Student: The target is a DUF1508 domain-containing protein from Pseudarthrobacter enclensis.

Target sequence: MAGHFELVPEPNKEFRVELVDGRGNVIATSIPFEDSTAAVAAISAFRSMAAVAPIRDNTGAAPGPRTRKPRQ

Starting binder: DSEIYAVRTFTLANENGELTVEAYIEREEGKRPEVVLEIEGDNGTLVVKFPIDLFDADDDEIPKDALEYFRKLFKELEEEEEQ

All structures here, and every gain, loss or tie, are computed rather than measured.

How does the binder mutant I4V+A13R fare?

Tutor: Ile4 grazes target Arg66 and Arg68, and Ala13 grazes target Ala53 and Pro54. The pair is computed to be neutral, so the starting binder remains the incumbent, the best design so far. Val4 rests against target Arg68, and Arg13 hydrogen-bonds to target Pro54 through backbone atoms, which needs no particular side chain.

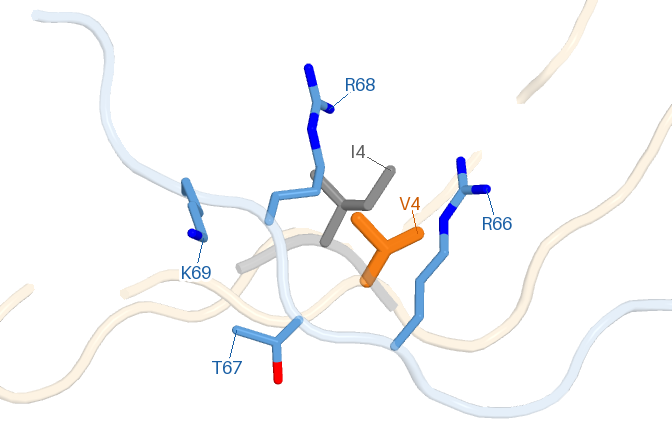
I4V is shown with the old side chain gray, the new one orange, and target Arg66 through Lys69 blue. Only one of the repeated predictions is pictured each time, with dashes for its possible hydrogen bonds; a bond that most other predictions lack is treated as absent in the text.

Student: What about R8L+L19Y+L77I?

Tutor: Arg8 salt-bridges target Asp57, binder Leu19 contacts target Phe46 and Met49, and Leu77 meets target Gly3 and Leu19. This mutant is computed to be unfavorable. No reliable pose emerges; losing the charge or crowding in tyrosine could be responsible.

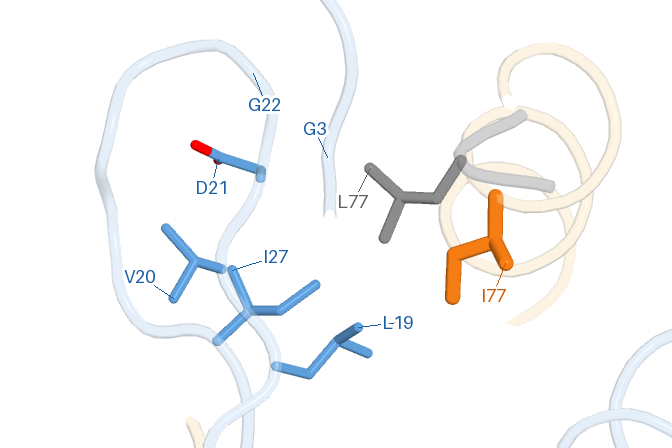
L77I is overlaid on the incumbent's pose near target Gly3, Leu19 and Ile27.

Student: And L67E+E81K?

Tutor: In the binder's helix, Leu67 touches target Ile55 and Glu81 pairs with target Arg47. The computed effect is unfavorable, with no trustworthy placement. Charge beside isoleucine and lysine facing arginine are both plausible liabilities.

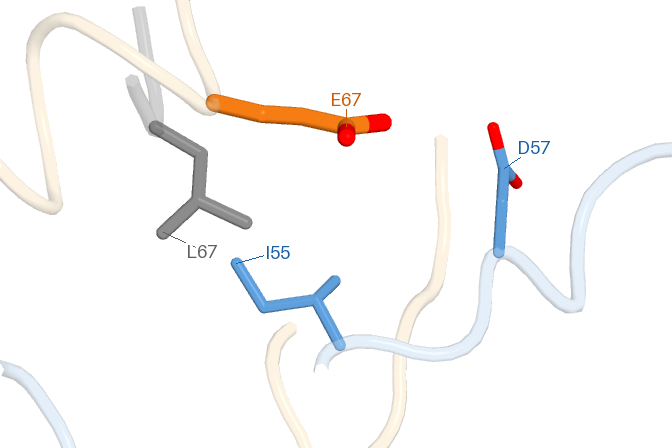
L67E appears beside target Ile55 and Asp57.

Student: What does T9A+E18Q do?

Tutor: Thr9 pairs its backbone with target Asn58 and Thr59, while Glu18 brushes target Met49. The change is computed to be neutral. Alanine keeps the pairing, suggesting the threonine side chain is dispensable.

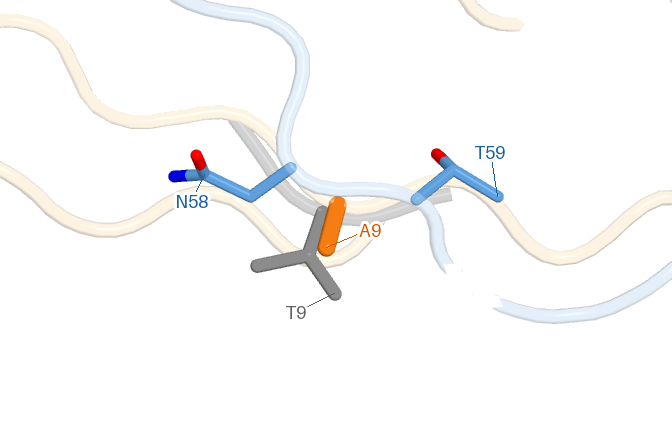
T9A is drawn with target Asn58 and Thr59.

Student: How about Y24F+G44F?

Tutor: Tyr24 has no lasting contact, and Gly44 hardly reaches target Phe33 and Phe46. Computed to be favorable, this mutant becomes the incumbent. Phe44 nestles against target Phe33, Ala42 and Phe46, while Phe24 and Glu38 engage target Arg68. Covering that hydrophobic patch probably helps, though neither mutation is tested alone.

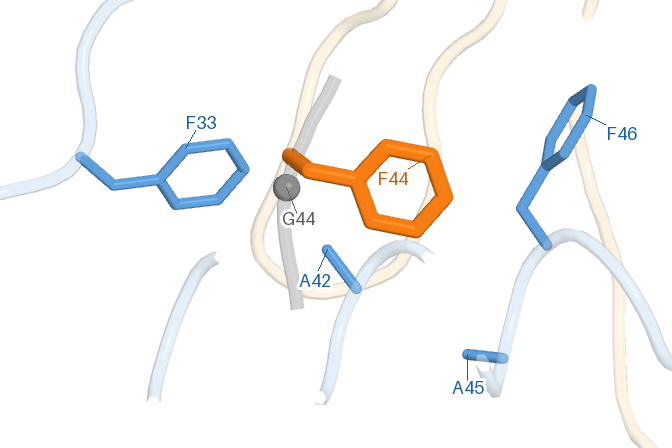
G44F is shown among target Phe33, Ala42 and Phe46.

Student: What happens with S2N+E3K?

Tutor: On the binder's first strand, Ser2 has no stable partner and Glu3 skims target Arg71. The computed result is a tie. Both replacements merely graze the target's tail, probably too lightly to matter.

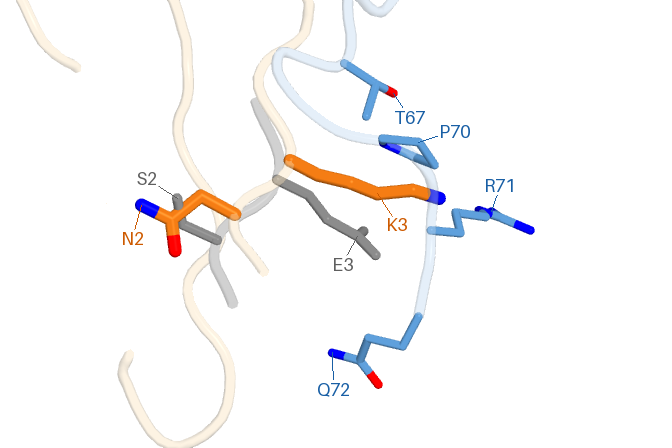
S2N+E3K appears near target Thr67, Pro70 and Arg71.

Student: And E38D+E40R?

Tutor: Glu38 salt-bridges target Arg68; Glu40 has no regular partner. This too is computed to be neutral. Neither replacement holds the target, and Phe24 leaves target Arg68, so those tail contacts seem expendable.

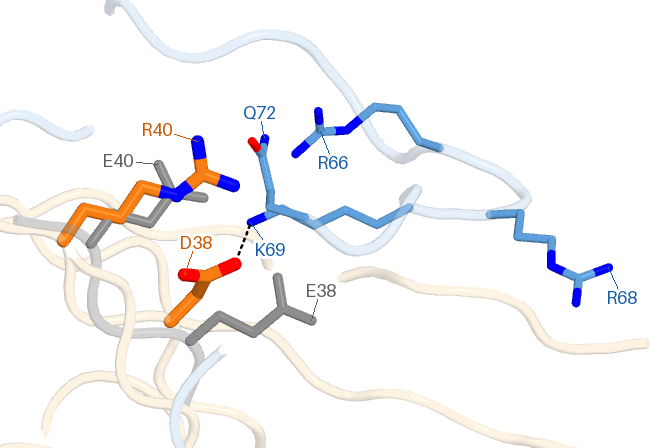
E38D+E40R is drawn with target Arg66, Arg68 and Lys69.

Student: What of L19M+E22D+L77V?

Tutor: Binder Leu19 lies against target Phe46 and Met49, Glu22 brushes target Arg66, and Leu77 contacts target Gly3 and Leu19. The prediction hardly moves. Met19 adds target Ala50, Asp22 makes no lasting contact, and Val77 keeps only target Gly3, so gains and losses may cancel.

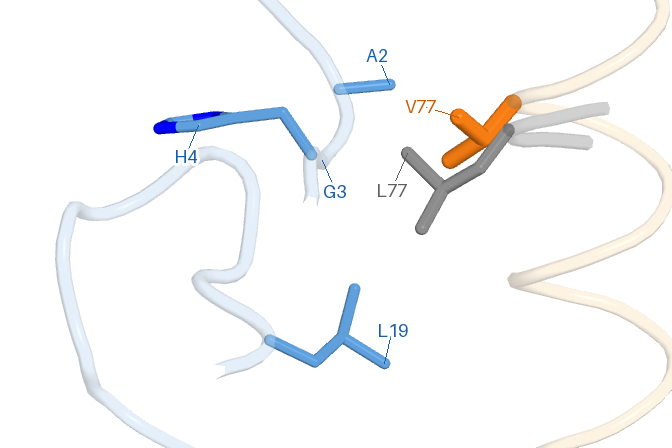
L77V is shown near target Gly3 and Leu19.

Student: How does E40D+F74M+L77I compare?

Tutor: Glu40 is unengaged, Phe74 sits against target Phe5, Phe46, Arg47, Ala50 and Ala51, and Leu77 meets target Gly3 and Leu19. The trio is computed to be favorable and is carried forward. Met74 keeps all those partners but target Arg47, which now salt-bridges binder Glu78. Ile77 retains target Gly3, and Asp40 stays free. Flexible methionine may let the helix settle, but the credit cannot be divided.

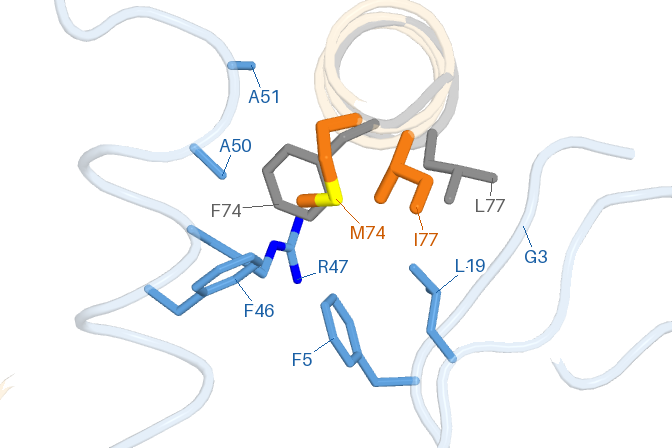
F74M+L77I appears with target Gly3, Phe5, Phe46 and Arg47.

Student: What about T45G+V47T?

Tutor: Thr45 and Val47 pair their backbones with target Ile31 and Thr29, respectively. The computed outcome is favorable, giving a new incumbent. Both pairings persist, Thr47 and Asp40 engage target Arg71, Glu22 salt-bridges target Arg66, and Phe44 reaches target Ile43. A hydroxyl plausibly suits the nearby basic tail, although glycine may contribute too.

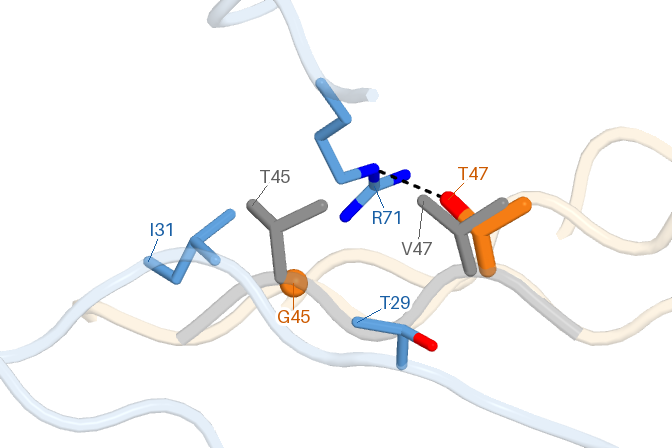
T45G+V47T is drawn beside target Thr29, Ile31 and Arg71.

Student: And N16K+E18T?

Tutor: Asn16, in a binder loop, leans on target Ser48, and Glu18 grazes target Met49. The mutations are computed to be neutral. Both contacts survive, suggesting tolerant positions, though Thr47 loses its hydrogen bond to target Arg71.

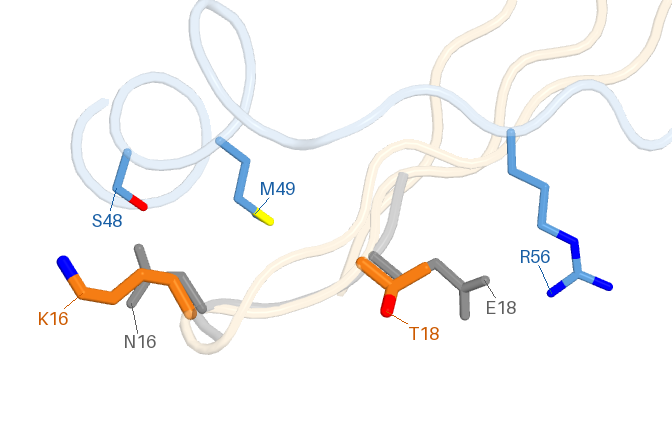
N16K+E18T is shown with target Ser48 and Met49.

Student: What does L12Y+M74I do?

Tutor: Leu12 contacts target Ala50 and Ile55; Met74 contacts target Phe5, Phe46, Ala50 and Ala51. This pair is computed to be unfavorable. Tyr12 adds target Met49 and Ala53, but Ile74 loses target Phe46 and Ala51. Isoleucine may lack the reach, or tyrosine may displace its neighbors.

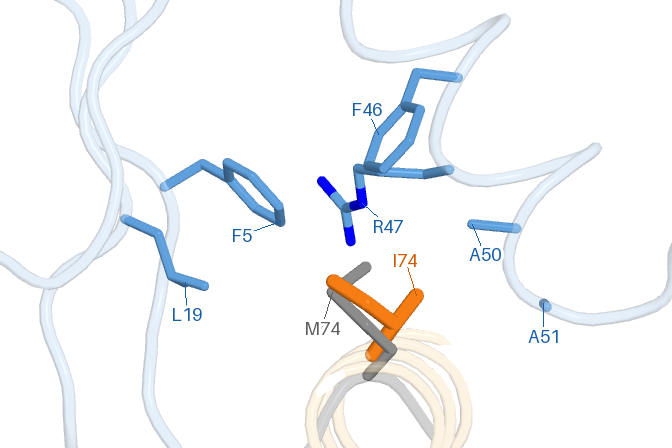
M74I appears among target Phe5, Phe46, Ala50 and Ala51.

Student: How about L19P+D40A?

Tutor: Binder Leu19 covers target Phe46 and Met49, and Asp40 pairs with target Arg71. The computed effect is strongly unfavorable. Neither replacement keeps a steady contact, and Asn14 and Asn16 release target Ser48. Proline, lacking a backbone NH, probably distorts the strand besides removing hydrophobic packing.

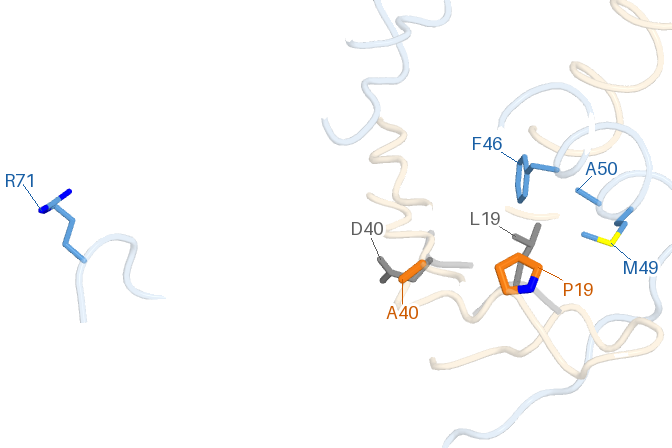
L19P+D40A is drawn with target Phe46, Met49 and Arg71.

Student: And F70L+K75N?

Tutor: Phe70 rests on target Leu19 and Phe46, while Lys75 skims target Ala51. Together they are computed to be neutral. Leu70 gives up most of that packing, but Asn75 hydrogen-bonds to the backbone of target Ala51, perhaps compensating.

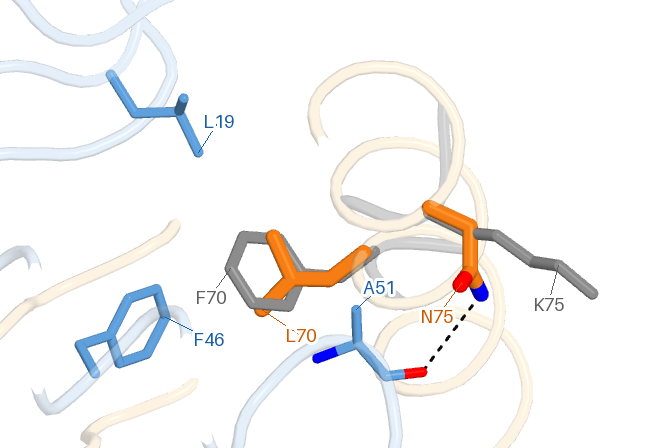
F70L+K75N is shown near target Leu19, Phe46 and Ala51.

Student: What happens with L12N+L73P+I77T?

Tutor: Leu12 sits on target Ala50 and Ile55, Leu73 brushes target Ile27, and Ile77 meets target Gly3. The mutant is computed to be highly unfavorable. Without a dependable pose, I can only infer that proline disrupts the helix or that polar replacements suit these nonpolar surfaces poorly.

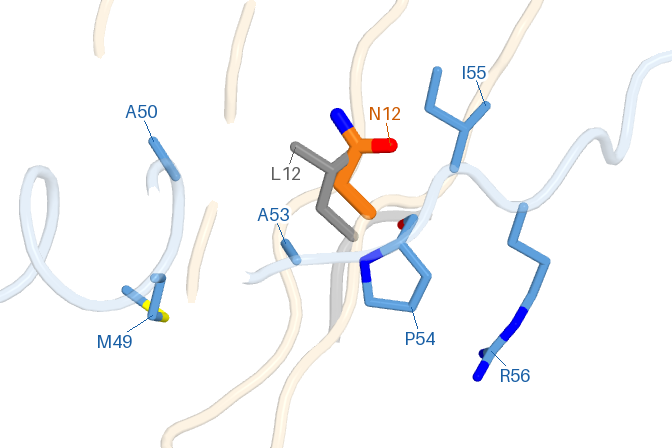
L12N appears beside target Ala50 and Ile55.

Student: What of L19I+E38Y+K75M?

Tutor: Binder Leu19 touches target Phe46 and Met49, Glu38 salt-bridges target Arg68 and Arg71, and Lys75 grazes target Ala51. The computed result is markedly unfavorable. Ile19 keeps both partners and Met75 settles on target Ala51, but Tyr38 disengages and Ala13 unpairs from target Pro54. Branching near the backbone at position 19 might shift the sheet, but the contacts do not clearly explain so large a drop.

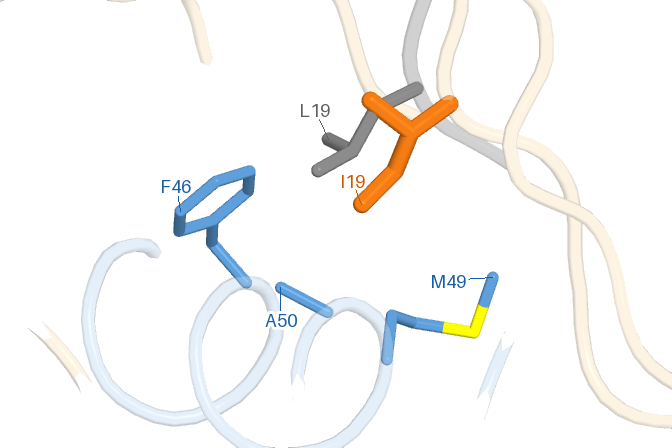
L19I is drawn with target Phe46, Met49 and Ala50.

Student: How does A13H+L46E fare?

Tutor: Ala13 pairs its backbone with target Pro54, and Leu46 lies against target Ala28, Thr29, Ser30 and Phe46. This is computed to be very unfavorable. His13 loses the pairing, and Glu46 retains only target Ser30. Burying a charge is the likelier culprit, since position 13 tolerates arginine in an earlier mutant.

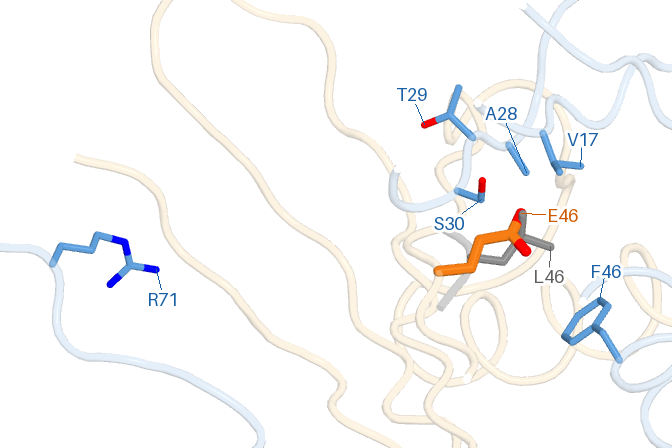
L46E is shown among target Ala28, Ser30 and Phe46.

Student: And E18G+T47L?

Tutor: Glu18 brushes target Met49; Thr47 bonds to target Thr29 and Arg71. The pair is computed to be unfavorable. Leu47 keeps the backbone pairing, but it and Asp40 lose target Arg71. Since N16K+E18T sheds the Thr47 bond without penalty, glycine loosening its strand may also matter.

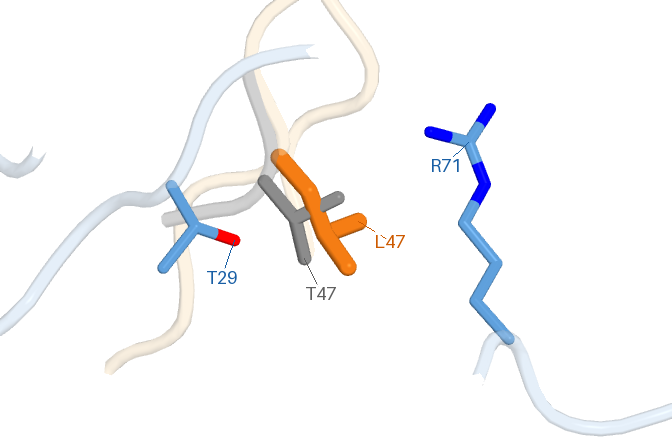
T47L appears with target Thr29 and Arg71.

Student: Which design is best overall?

Tutor: The incumbent carrying Y24F+E40D+G44F+T45G+V47T+F74M+L77I is computed to be far more favorable than the start.

Its sequence: DSEIYAVRTFTLANENGELTVEAFIEREEGKRPEVVLEIDGDNFGLTVKFPIDLFDADDDEIPKDALEYFRKLMKEIEEEEEQ

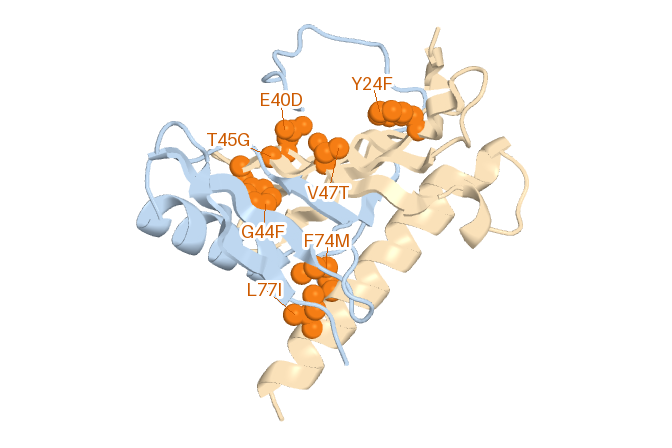
The whole complex shows the target pale blue, the binder pale orange, and side chains changed from the start as orange spheres.

Student: What does this target want from a binder?

Tutor: The predictions favor two paired strand edges around a hydrophobic center. Binder positions 9, 11 and 13 bond to the target backbone between Pro54 and Thr59, while positions 45, 47 and 49 pair with target Ile31, Thr29 and Ile27. Between them, binder Leu19, aromatic Phe44, Leu46 and flexible Met74 surround target Phe46, and Leu12 and Leu67 cover target Ile55.

At the rim they favor complementary polar groups: Arg8 for target Asp57, Glu78 and Glu81 for target Arg47, and, less certainly, acids and Thr47 for the basic tail. They disfavor proline within strands or the helix, and charged or polar residues in the hydrophobic center. Because every mutant combines mutations, each single-position preference remains an inference.